# Designing a minibinder for ribosomal RNA large subunit methyltransferase H

The target, from Caldimicrobium: MIYILAPGPLKYPFVKEGLDYYLKGLTKWIKVEAFFPKVKGSFSTREERLKAEEETLLKNLPEKTFLIILDERREGFTTKEFSEFLERLLSREKSITFLIGGPEGISENLKRKAHKSLKISDFTLNHELALLVLSEALYRAISLLKGHPYHRE

The starting binder: SGPSKFFADMSPEAKRFFRRVFAKYVRQLPGFSEAEERRLQALFNAMIDGDEEEVRRFLREDAFVRLLFRFDRAAGNELGVRNLEAFVAARS

Predicted starting complex, target first:
């Protein structure tokens, strides 16, 4: 099972539309769920926001999940590398969680809990765009594993 | 370094789809001129294509950064107001 977790609610309708298209396409091959729990309140500092987001995300993180965070400091995967990585994890792990941070990024505590860090983009202009990229990358990687003609490595 | 490998590997069909849903959303927003919509679209297209140089070029223009924060605020994102001054100051 693949789980996608990020602070919510999503702000951009175009992100939700693009995400839903690819996640729906994935359900024929694998269980995938996305959850965007609301982080309530107004925050006066970056640190306050990160703390509130961390608490909300941890409450919603599945137990015994392989946690992958999206972090701009790491190297990214080609489609083939990502497909092989997912194949190995799906054979070993009951649950894989992709965690995307909010506007201020991901708390240090969450980074320390991660089993893997993965680069989606060389620049982090908007965290919701990372969701679009991830959804298509997941679809493309799984289609390669299933021999579906969508992938164009 | 070049564009992210995820962007480089994204299918042309997916890129066209994401550009289309973005364009649909931008056209619905009140208070943006056709020229402003075109610039926002150009940034989105550059991001989807992984064109880092073009993205950085947009982000160096103060007028464009202000447009981007107006766009972000139209989505109800309060972050744009607080970060405008910090973002402008940090670009160098």
């Amino acid at each position: 099972m693949i789980y996608i977790l990020a602070p919510g609610p999503l702000k951009y309708p175009f992100v939700k539309e693009g995400l839903d298209y690819y996640l729906k396409g994935l359900t024929k091959w694998i269980k995938v769920e996305a959850f965007f729990p609301k982080v309530k309140g107004s925050f006066s500092t970056r640190e306050e926001r990160l703390k509130a987001e961390e608490e909300t995300l941890l409450k919603n993180l599945p137990e015994k999940t392989f946690l992958i965070i999206l972090d701009e400091r790491r190297e990214g995967f080609t489609t083939k590398e990502f497909s092989e990585f997912l194949e190995r994890l799906l054979s070993r792990e009951k649950s894989i969680t992709f965690l995307i941070g909010g506007p201020e990024g991901i708390s240090e505590n969450l980074k320390r809990k991660a089993h893997k860090s993965l680069k989606i983009s060389d620049f982090t202009l908007n965290h919701e765009l990372a969701l679009l990229v991830l959804s298509e990358a997941l679809y493309r990687a799984i289609s390669l594993l299933k021999g579906h003609p969508y992938h164009r490595e | 370094s070049g564009p992210s490998k995820f962007f480089a590997d994204m299918s042309p069909e997916a890129k066209r789809f994401f550009r289309r849903v973005f364009a649909k959303y931008v056209r619905q927003l009140p208070g943006f001129s056709e020229a402003e919509e075109r610039r926002l679209q150009a940034l989105f297209n550059a991001m989807i294509d992984g064109d880092e140089e073009e993205v950085r070029r947009f982000l160096r223009e103060d007028a464009f950064v202000r447009l981007l924060f107006r766009f972000d605020r139209a989505a109800g994102n309060e972050l744009g107001v607080r970060n405008l001054e910090a973002f402008v100051a940090a670009r160098s």

All structures and binding effects here are computational predictions, with no experimental measurements behind them.

## Lysine in place of Ser4, leucine in place of Phe7, valine in place of Ala14

Would you keep these binder mutations or drop them? Drop them; predicted binding falls far below that of the template, the best design so far, here the starting binder.

In the template, Ser4 hydrogen-bonds to the target's Ile120 and Asp122, Phe7 lies against its Ser121 and Val133, and Ala14 against its Tyr22 and Glu136. The variant cannot be placed reliably. Larger side chains at 4 and 14 may crowd the interface, but no single mutation can be blamed.

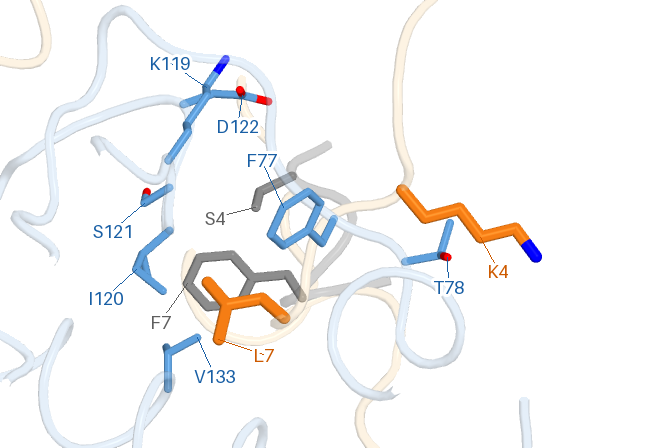
Lysine at 4 and leucine at 7, overlaid on the template's pose near target Ile120, Ser121, Asp122 and Val133, with old side chains gray, new ones orange and target residues blue. Dashes in these pictures mark polar contacts in a single prediction; the text follows the consensus of the predictions, so the two can differ.

## Alanine in place of Ser4, valine in place of Asp9, leucine in place of Tyr25

Is this variant a stronger binder? No, it is predicted to be much weaker.

Alanine loses Ser4's contacts. Valine touches the target's Arg140 but cannot reproduce Asp9's hydrogen bonds to its Thr79. Leucine trades the target's Pro13 and Phe14 for Leu129, and the binder shifts. Removing two polar anchors plausibly contributes.

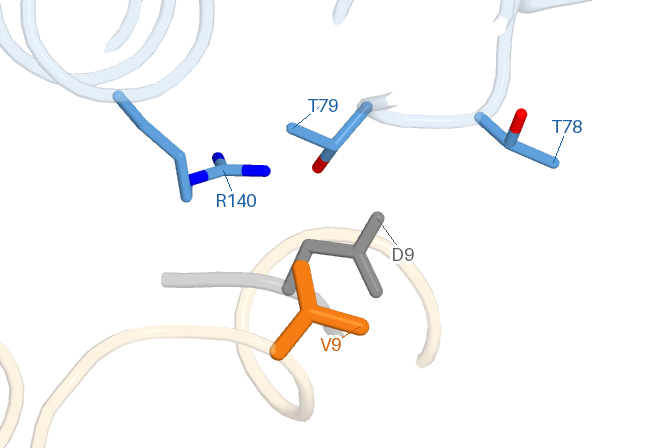
Valine in place of Asp9, beside target Thr78, Thr79 and Arg140.

## Isoleucine in place of Lys5, glycine in place of Ala14, isoleucine in place of Tyr25

In your view, is this a gain or a loss for binding? Seemingly a large loss, as modelled.

Lys5 touches the target's Phe77 and Thr78, whereas isoleucine keeps only Thr78. Glycine hardly reaches Ala14's partners and may loosen the second helix. Of the target's Tyr12, Pro13 and Phe14, position 25 retains only Phe14, and the binder settles differently.

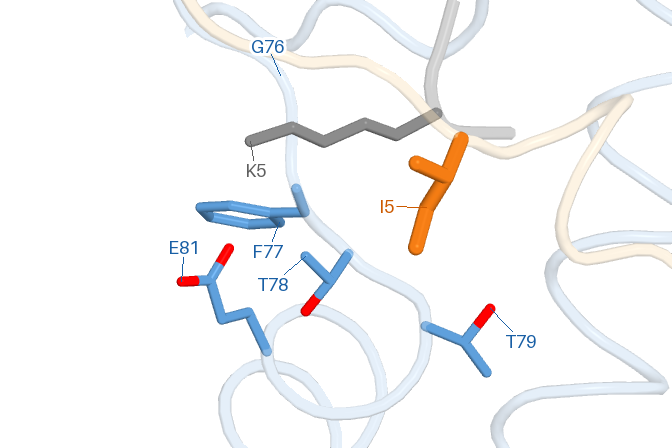
Isoleucine in place of Lys5, beside target Phe77 and Thr78.

## Arginine in place of Leu43

Would this mutation leave the binder holding the target any differently? Yes, more weakly, by prediction.

Leu43, in the third helix, rests against the target's Leu125, while arginine finds no lasting partner. A charged side chain probably suits this hydrophobic spot poorly.

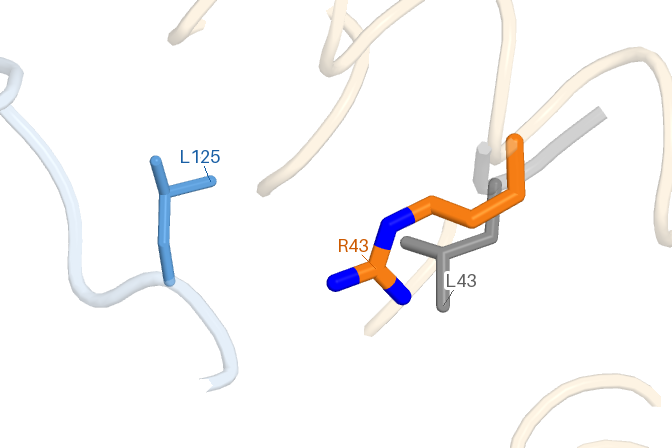
Arginine in place of Leu43, beside target Leu125.

## Aspartate in place of Ser11, valine in place of Ala14, histidine in place of Tyr25

I'm curious: is the target now bound more firmly? No, far less firmly, according to the prediction.

In the template, Ser11 hydrogen-bonds to the target's Glu136 and Tyr150, so aspartate could bring charge repulsion. No dependable binding arrangement emerges to check this. Both variants with Val14 share that problem, which casts suspicion on it without isolating it.

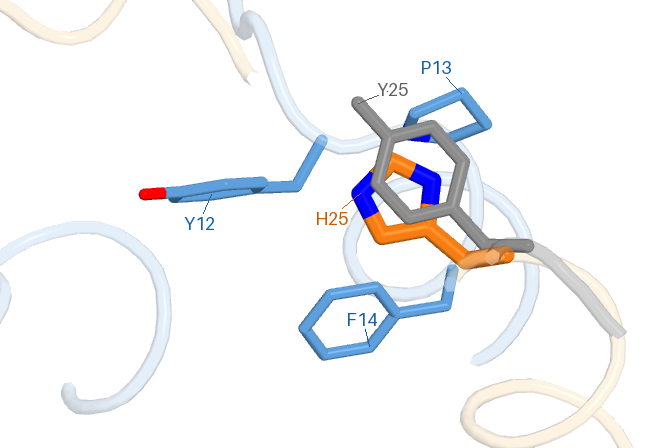
Histidine in place of Tyr25, with target Tyr12, Pro13 and Phe14.

## Phenylalanine in place of Gly2, leucine in place of Phe18, phenylalanine in place of Asp72

Would you keep this variant or drop it? Drop it; computed binding suffers.

Phe2 makes fuller contact with the target's Asp122. Leucine at 18, however, gives up the target's Gly18, Tyr22 and Glu136, keeping Leu132 and adding Val133. Phe72 cannot make Asp72's hydrogen bond to the target's Tyr12. The binder moves, and the losses apparently outweigh the gains.

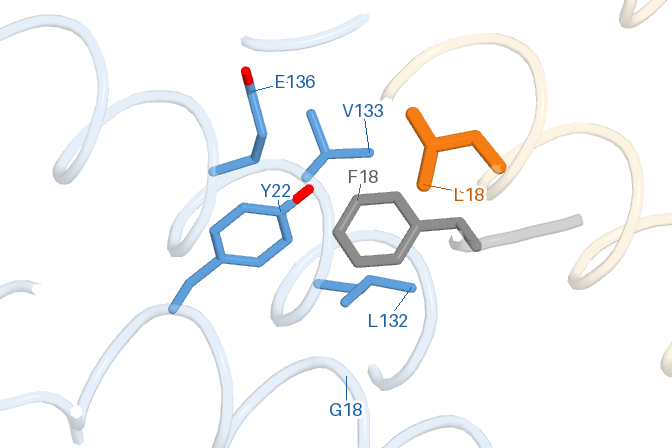
Leucine in place of Phe18, near target Tyr22, Leu132, Val133 and Glu136.

## Methionine in place of Phe7

Is the methionine variant a stronger binder? Yes, it is predicted to be stronger, and it becomes the template.

Methionine touches the same target residues, Ser121 and Val133. Nearby, the binder's Lys5 and Phe6 now reach the target's Gly76, and Lys5 forms a salt bridge with its Glu81. A flexible hydrophobic side chain may let the first helix settle better than a rigid ring does.

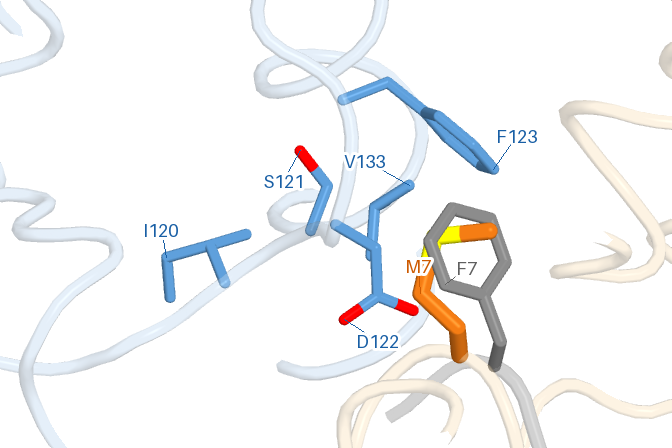
Methionine in place of Phe7, beside target Ser121 and Val133.

## Threonine in place of Pro3

Would you call this a gain or a loss? Seemingly neither; predicted binding is about level, so the template stays.

Both residues merely graze the target's Asp122 from the opening loop. The binder's Lys5 loses its salt bridge, suggesting that this bridge matters little.

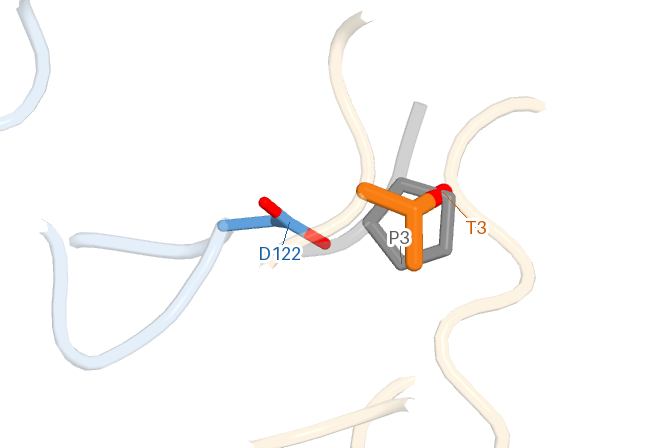
Threonine in place of Pro3, near target Asp122.

## Leucine in place of Phe6, tyrosine in place of Met10, lysine in place of Pro12

Would this variant bind any differently from the template? Yes, it is expected to bind far more weakly.

Phe6 fills a largely hydrophobic site that includes the target's Phe77, Phe82, Leu118, Ile120 and Ala137. Of these, leucine here reaches only the last two. Tyr10 keeps Met10's partners, but Lys12 loosens contact with the target's Arg152 and Glu153, and the binder's Ser11 loses its hydrogen bond to target Glu136. Any of the mutations could contribute.

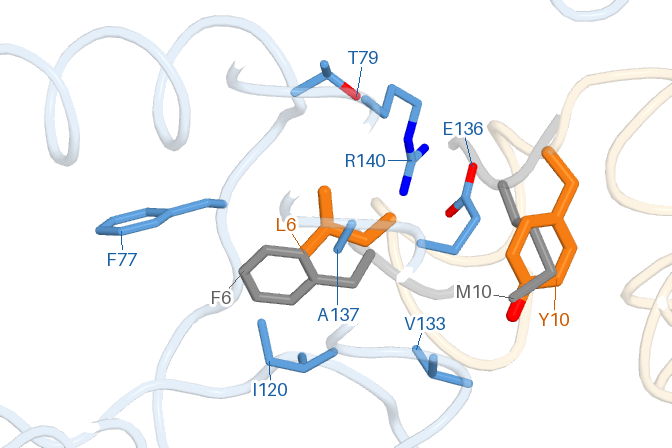
Leucine at 6 and tyrosine at 10, near target Phe77, Ile120, Val133 and Glu136.

## Glutamine in place of Phe6

Does glutamine leave the target held more firmly? No, less firmly in the prediction.

It adds hydrogen bonds to the target's Arg140 and Phe77 backbone but loses hydrophobic contact with Phe77, Phe82 and Leu118. Because this mutation stands alone, it suggests that polar bonds do not repay the lost hydrophobic filling.

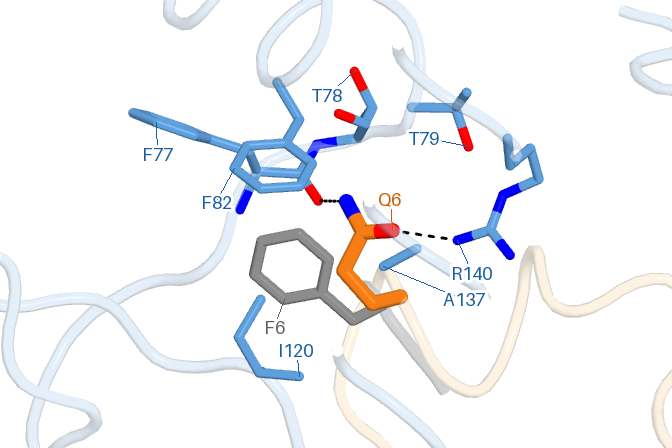
Glutamine in place of Phe6, among target Phe77, Phe82, Ile120 and Arg140.

## Glutamate in place of Ser4, valine in place of Phe44, tryptophan in place of Phe71

Should these mutations be kept or dropped? Dropped; modelled binding suffers badly.

Glutamate exchanges Ser4's hydrogen bonds for a negative charge beside the target's Asp122, probably a repulsive pairing. Valine loses Phe44's contacts with the target's Phe14 and Leu129. Trp71 meets the target's Leu125 instead of Tyr12, and the binder changes position.

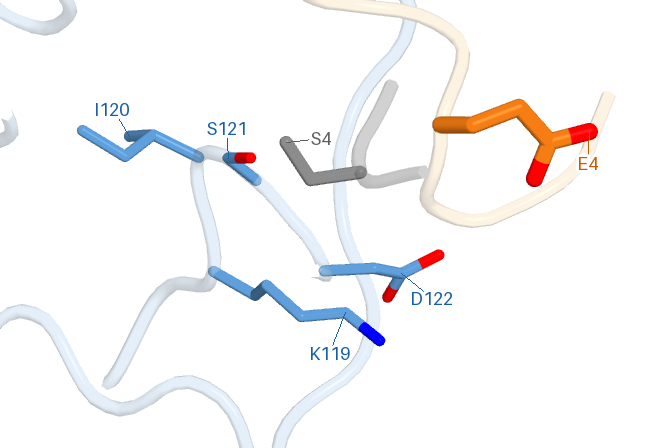
Glutamate in place of Ser4, beside target Ile120, Ser121 and Asp122.

## Tyrosine in place of Leu79

Is the tyrosine variant a stronger binder? No, it is predicted to bind about as well, and the template stays.

Leu79, in the last helix, touches the target's Arg49, Pro103 and Glu104. Tyrosine adds a hydrogen bond to Arg49 but lets go of Glu104, apparently an even trade.

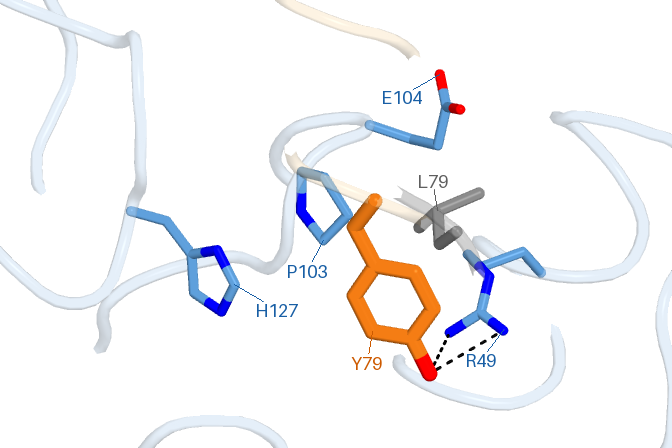
Tyrosine in place of Leu79, near target Arg49, Pro103 and Glu104.

## Leucine in place of Phe6, methionine in place of Tyr25, arginine in place of Asn83

Is this combination a gain or a loss, in your view? Seemingly a gain in computed binding, making it the new template.

The binder repositions. Leu6 touches the target's Phe82 and Ile120 and forms a backbone-to-backbone hydrogen bond with its Phe77. Met25 keeps the target's Tyr12 and Phe14 and adds Asn126. Asn83 scarcely met the target, whereas arginine makes a salt bridge with its Glu72 and touches Thr124 and the like-charged Arg73. Leu6 also appeared in a much weaker variant, so its effect may depend on the accompanying mutations.

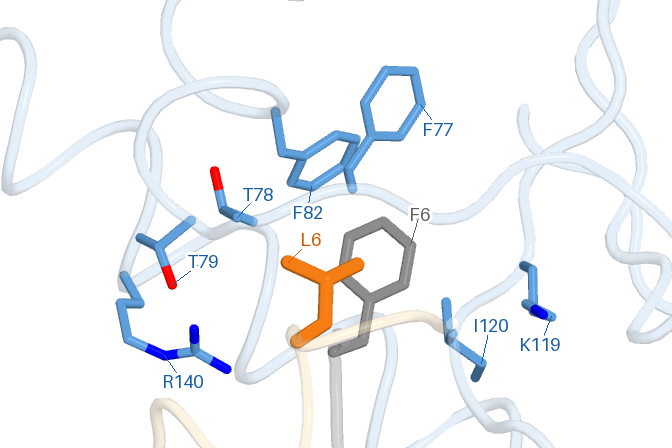
Leucine in place of Phe6, among target Phe77, Phe82, Ile120 and Arg140.

## Valine in place of Leu6, valine in place of Phe18, methionine in place of Val21

Would these mutations change how the binder holds the target? Yes, the predicted hold is much weaker.

Val6 loses the target's Phe82 and the backbone bond to its Phe77. Phe18 spans the target's Leu129, Leu132, Val133 and Glu136, but valine touches nothing consistently. Met21 keeps Val21's partners, so the two shortened side chains are the likelier causes.

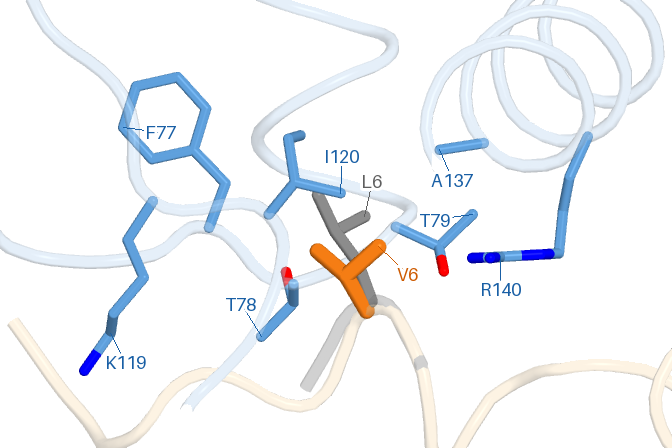
Valine in place of Leu6, near target Phe77, Ile120 and Arg140.

## Methionine in place of Asp72, serine in place of Ala75, alanine in place of Leu79

I'd appreciate your insight: is the target bound more firmly? Yes, more firmly by prediction, and all three mutations enter the template.

Asp72 has no regular target contact in the preceding template, while methionine reaches the target's Phe123 and Thr124. Positions 75 and 79 keep their backbone hydrogen bonds to the target's Asn126 and Pro103, and Ala79 touches Glu104 instead of Gly105 and Thr124. The added hydrophobic contact at 72 is a plausible but unisolated cause.

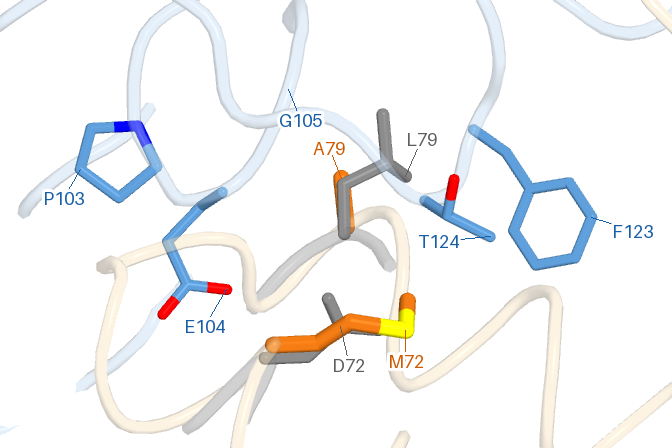
Alanine at 79 and methionine at 72, near target Pro103, Glu104, Phe123 and Thr124.

## Glycine in place of Ser4, isoleucine in place of Leu6, tryptophan in place of Phe44

Would you keep this set or drop it? Drop it; expected binding declines.

Ile6 adds the target's Thr79 and Ala137, and Trp44 adds its Leu129. Glycine, though, loses Ser4's hydrogen bond to the target's Ile120, and the binder's Gly2 and Lys5 also lose contacts. Loosening this end may cost more than the extra packing supplies.

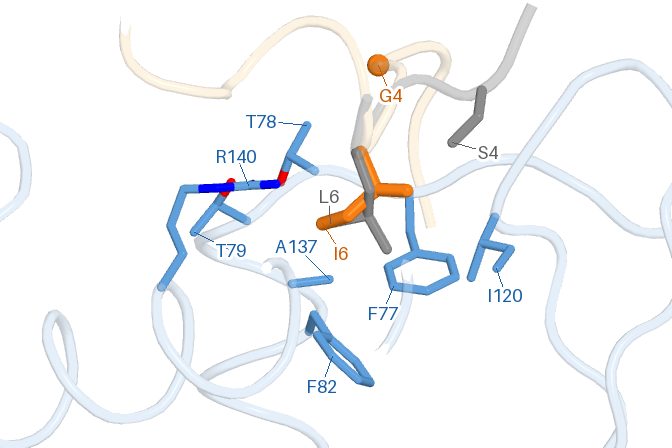
Isoleucine at 6 and glycine at 4, near target Phe77, Thr79, Phe82 and Ile120.

## Aspartate in place of Ser1, tyrosine in place of Phe18, leucine in place of Lys24

Is this variant a stronger binder? No, it is computed to be far weaker.

Position 1 stays marginal, and Leu24 touches the target's Phe14 as lysine does. Tyr18 keeps Phe18's partners and adds the target's Tyr22, plus hydrogen bonds to the backbone of Leu132 and Val133. The binder's Leu6 loses its backbone bond to target Phe77. Burying a hydroxyl may be costly, but the contacts do not explain so large a drop.

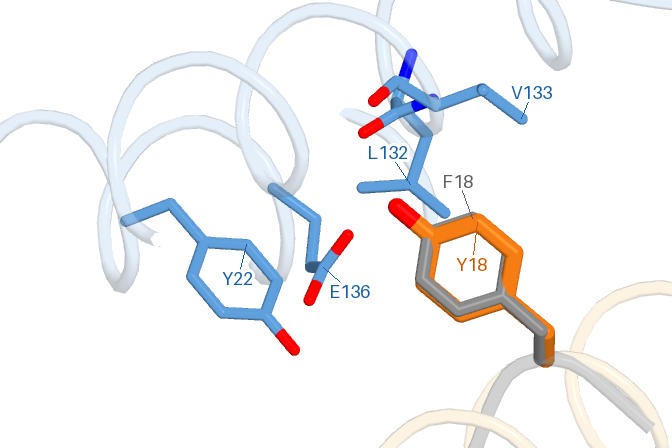
Tyrosine in place of Phe18, among target Tyr22, Leu132, Val133 and Glu136.

## The best design and what this target wants

The best design carries Leu6, Met7, Met25, Met72, Ser75, Ala79 and Arg83. Its interface is modelled with confidence, and its predicted binding is far better than the starting binder's.

Its sequence: SGPSKLMADMSPEAKRFFRRVFAKMVRQLPGFSEAEERRLQALFNAMIDGDEEEVRRFLREDAFVRLLFRFMRASGNEAGVRRLEAFVAARS

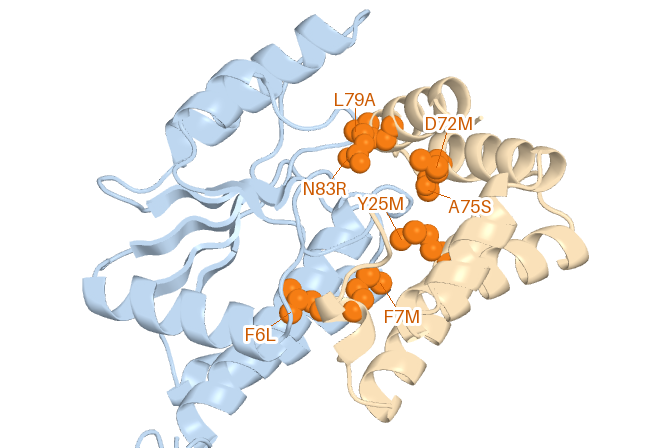
The final complex, with the target pale blue, the binder pale orange and side chains that differ from the start as orange spheres.

The predictions favor a hydrophobic center. That means leucine at binder position 6 against the target's Phe77, Phe82 and Ile120, methionine at 7 against its Val133, and phenylalanine at 18 against its Leu132 and Val133. Methionines at 25 and 72 extend this surface to the target's Phe14 and Phe123, although both arrived with other mutations.

Around that center, they favor keeping small polar anchors: Ser4 for the target's Ile120 backbone and Asp9 for its Thr79. The binder's last helix adds backbone bonds to the target's Pro103, with Arg83 lying near its Glu72. Positions 3 and 79 appear more tolerant.

The clearest things to avoid, each tested alone, are glutamine at 6 and arginine at 43. Replacing Ser4, Ala14 or Phe18 also always accompanies weaker predicted binding, though only in combinations. Extra hydrogen bonds do not by themselves signal a better design against this target.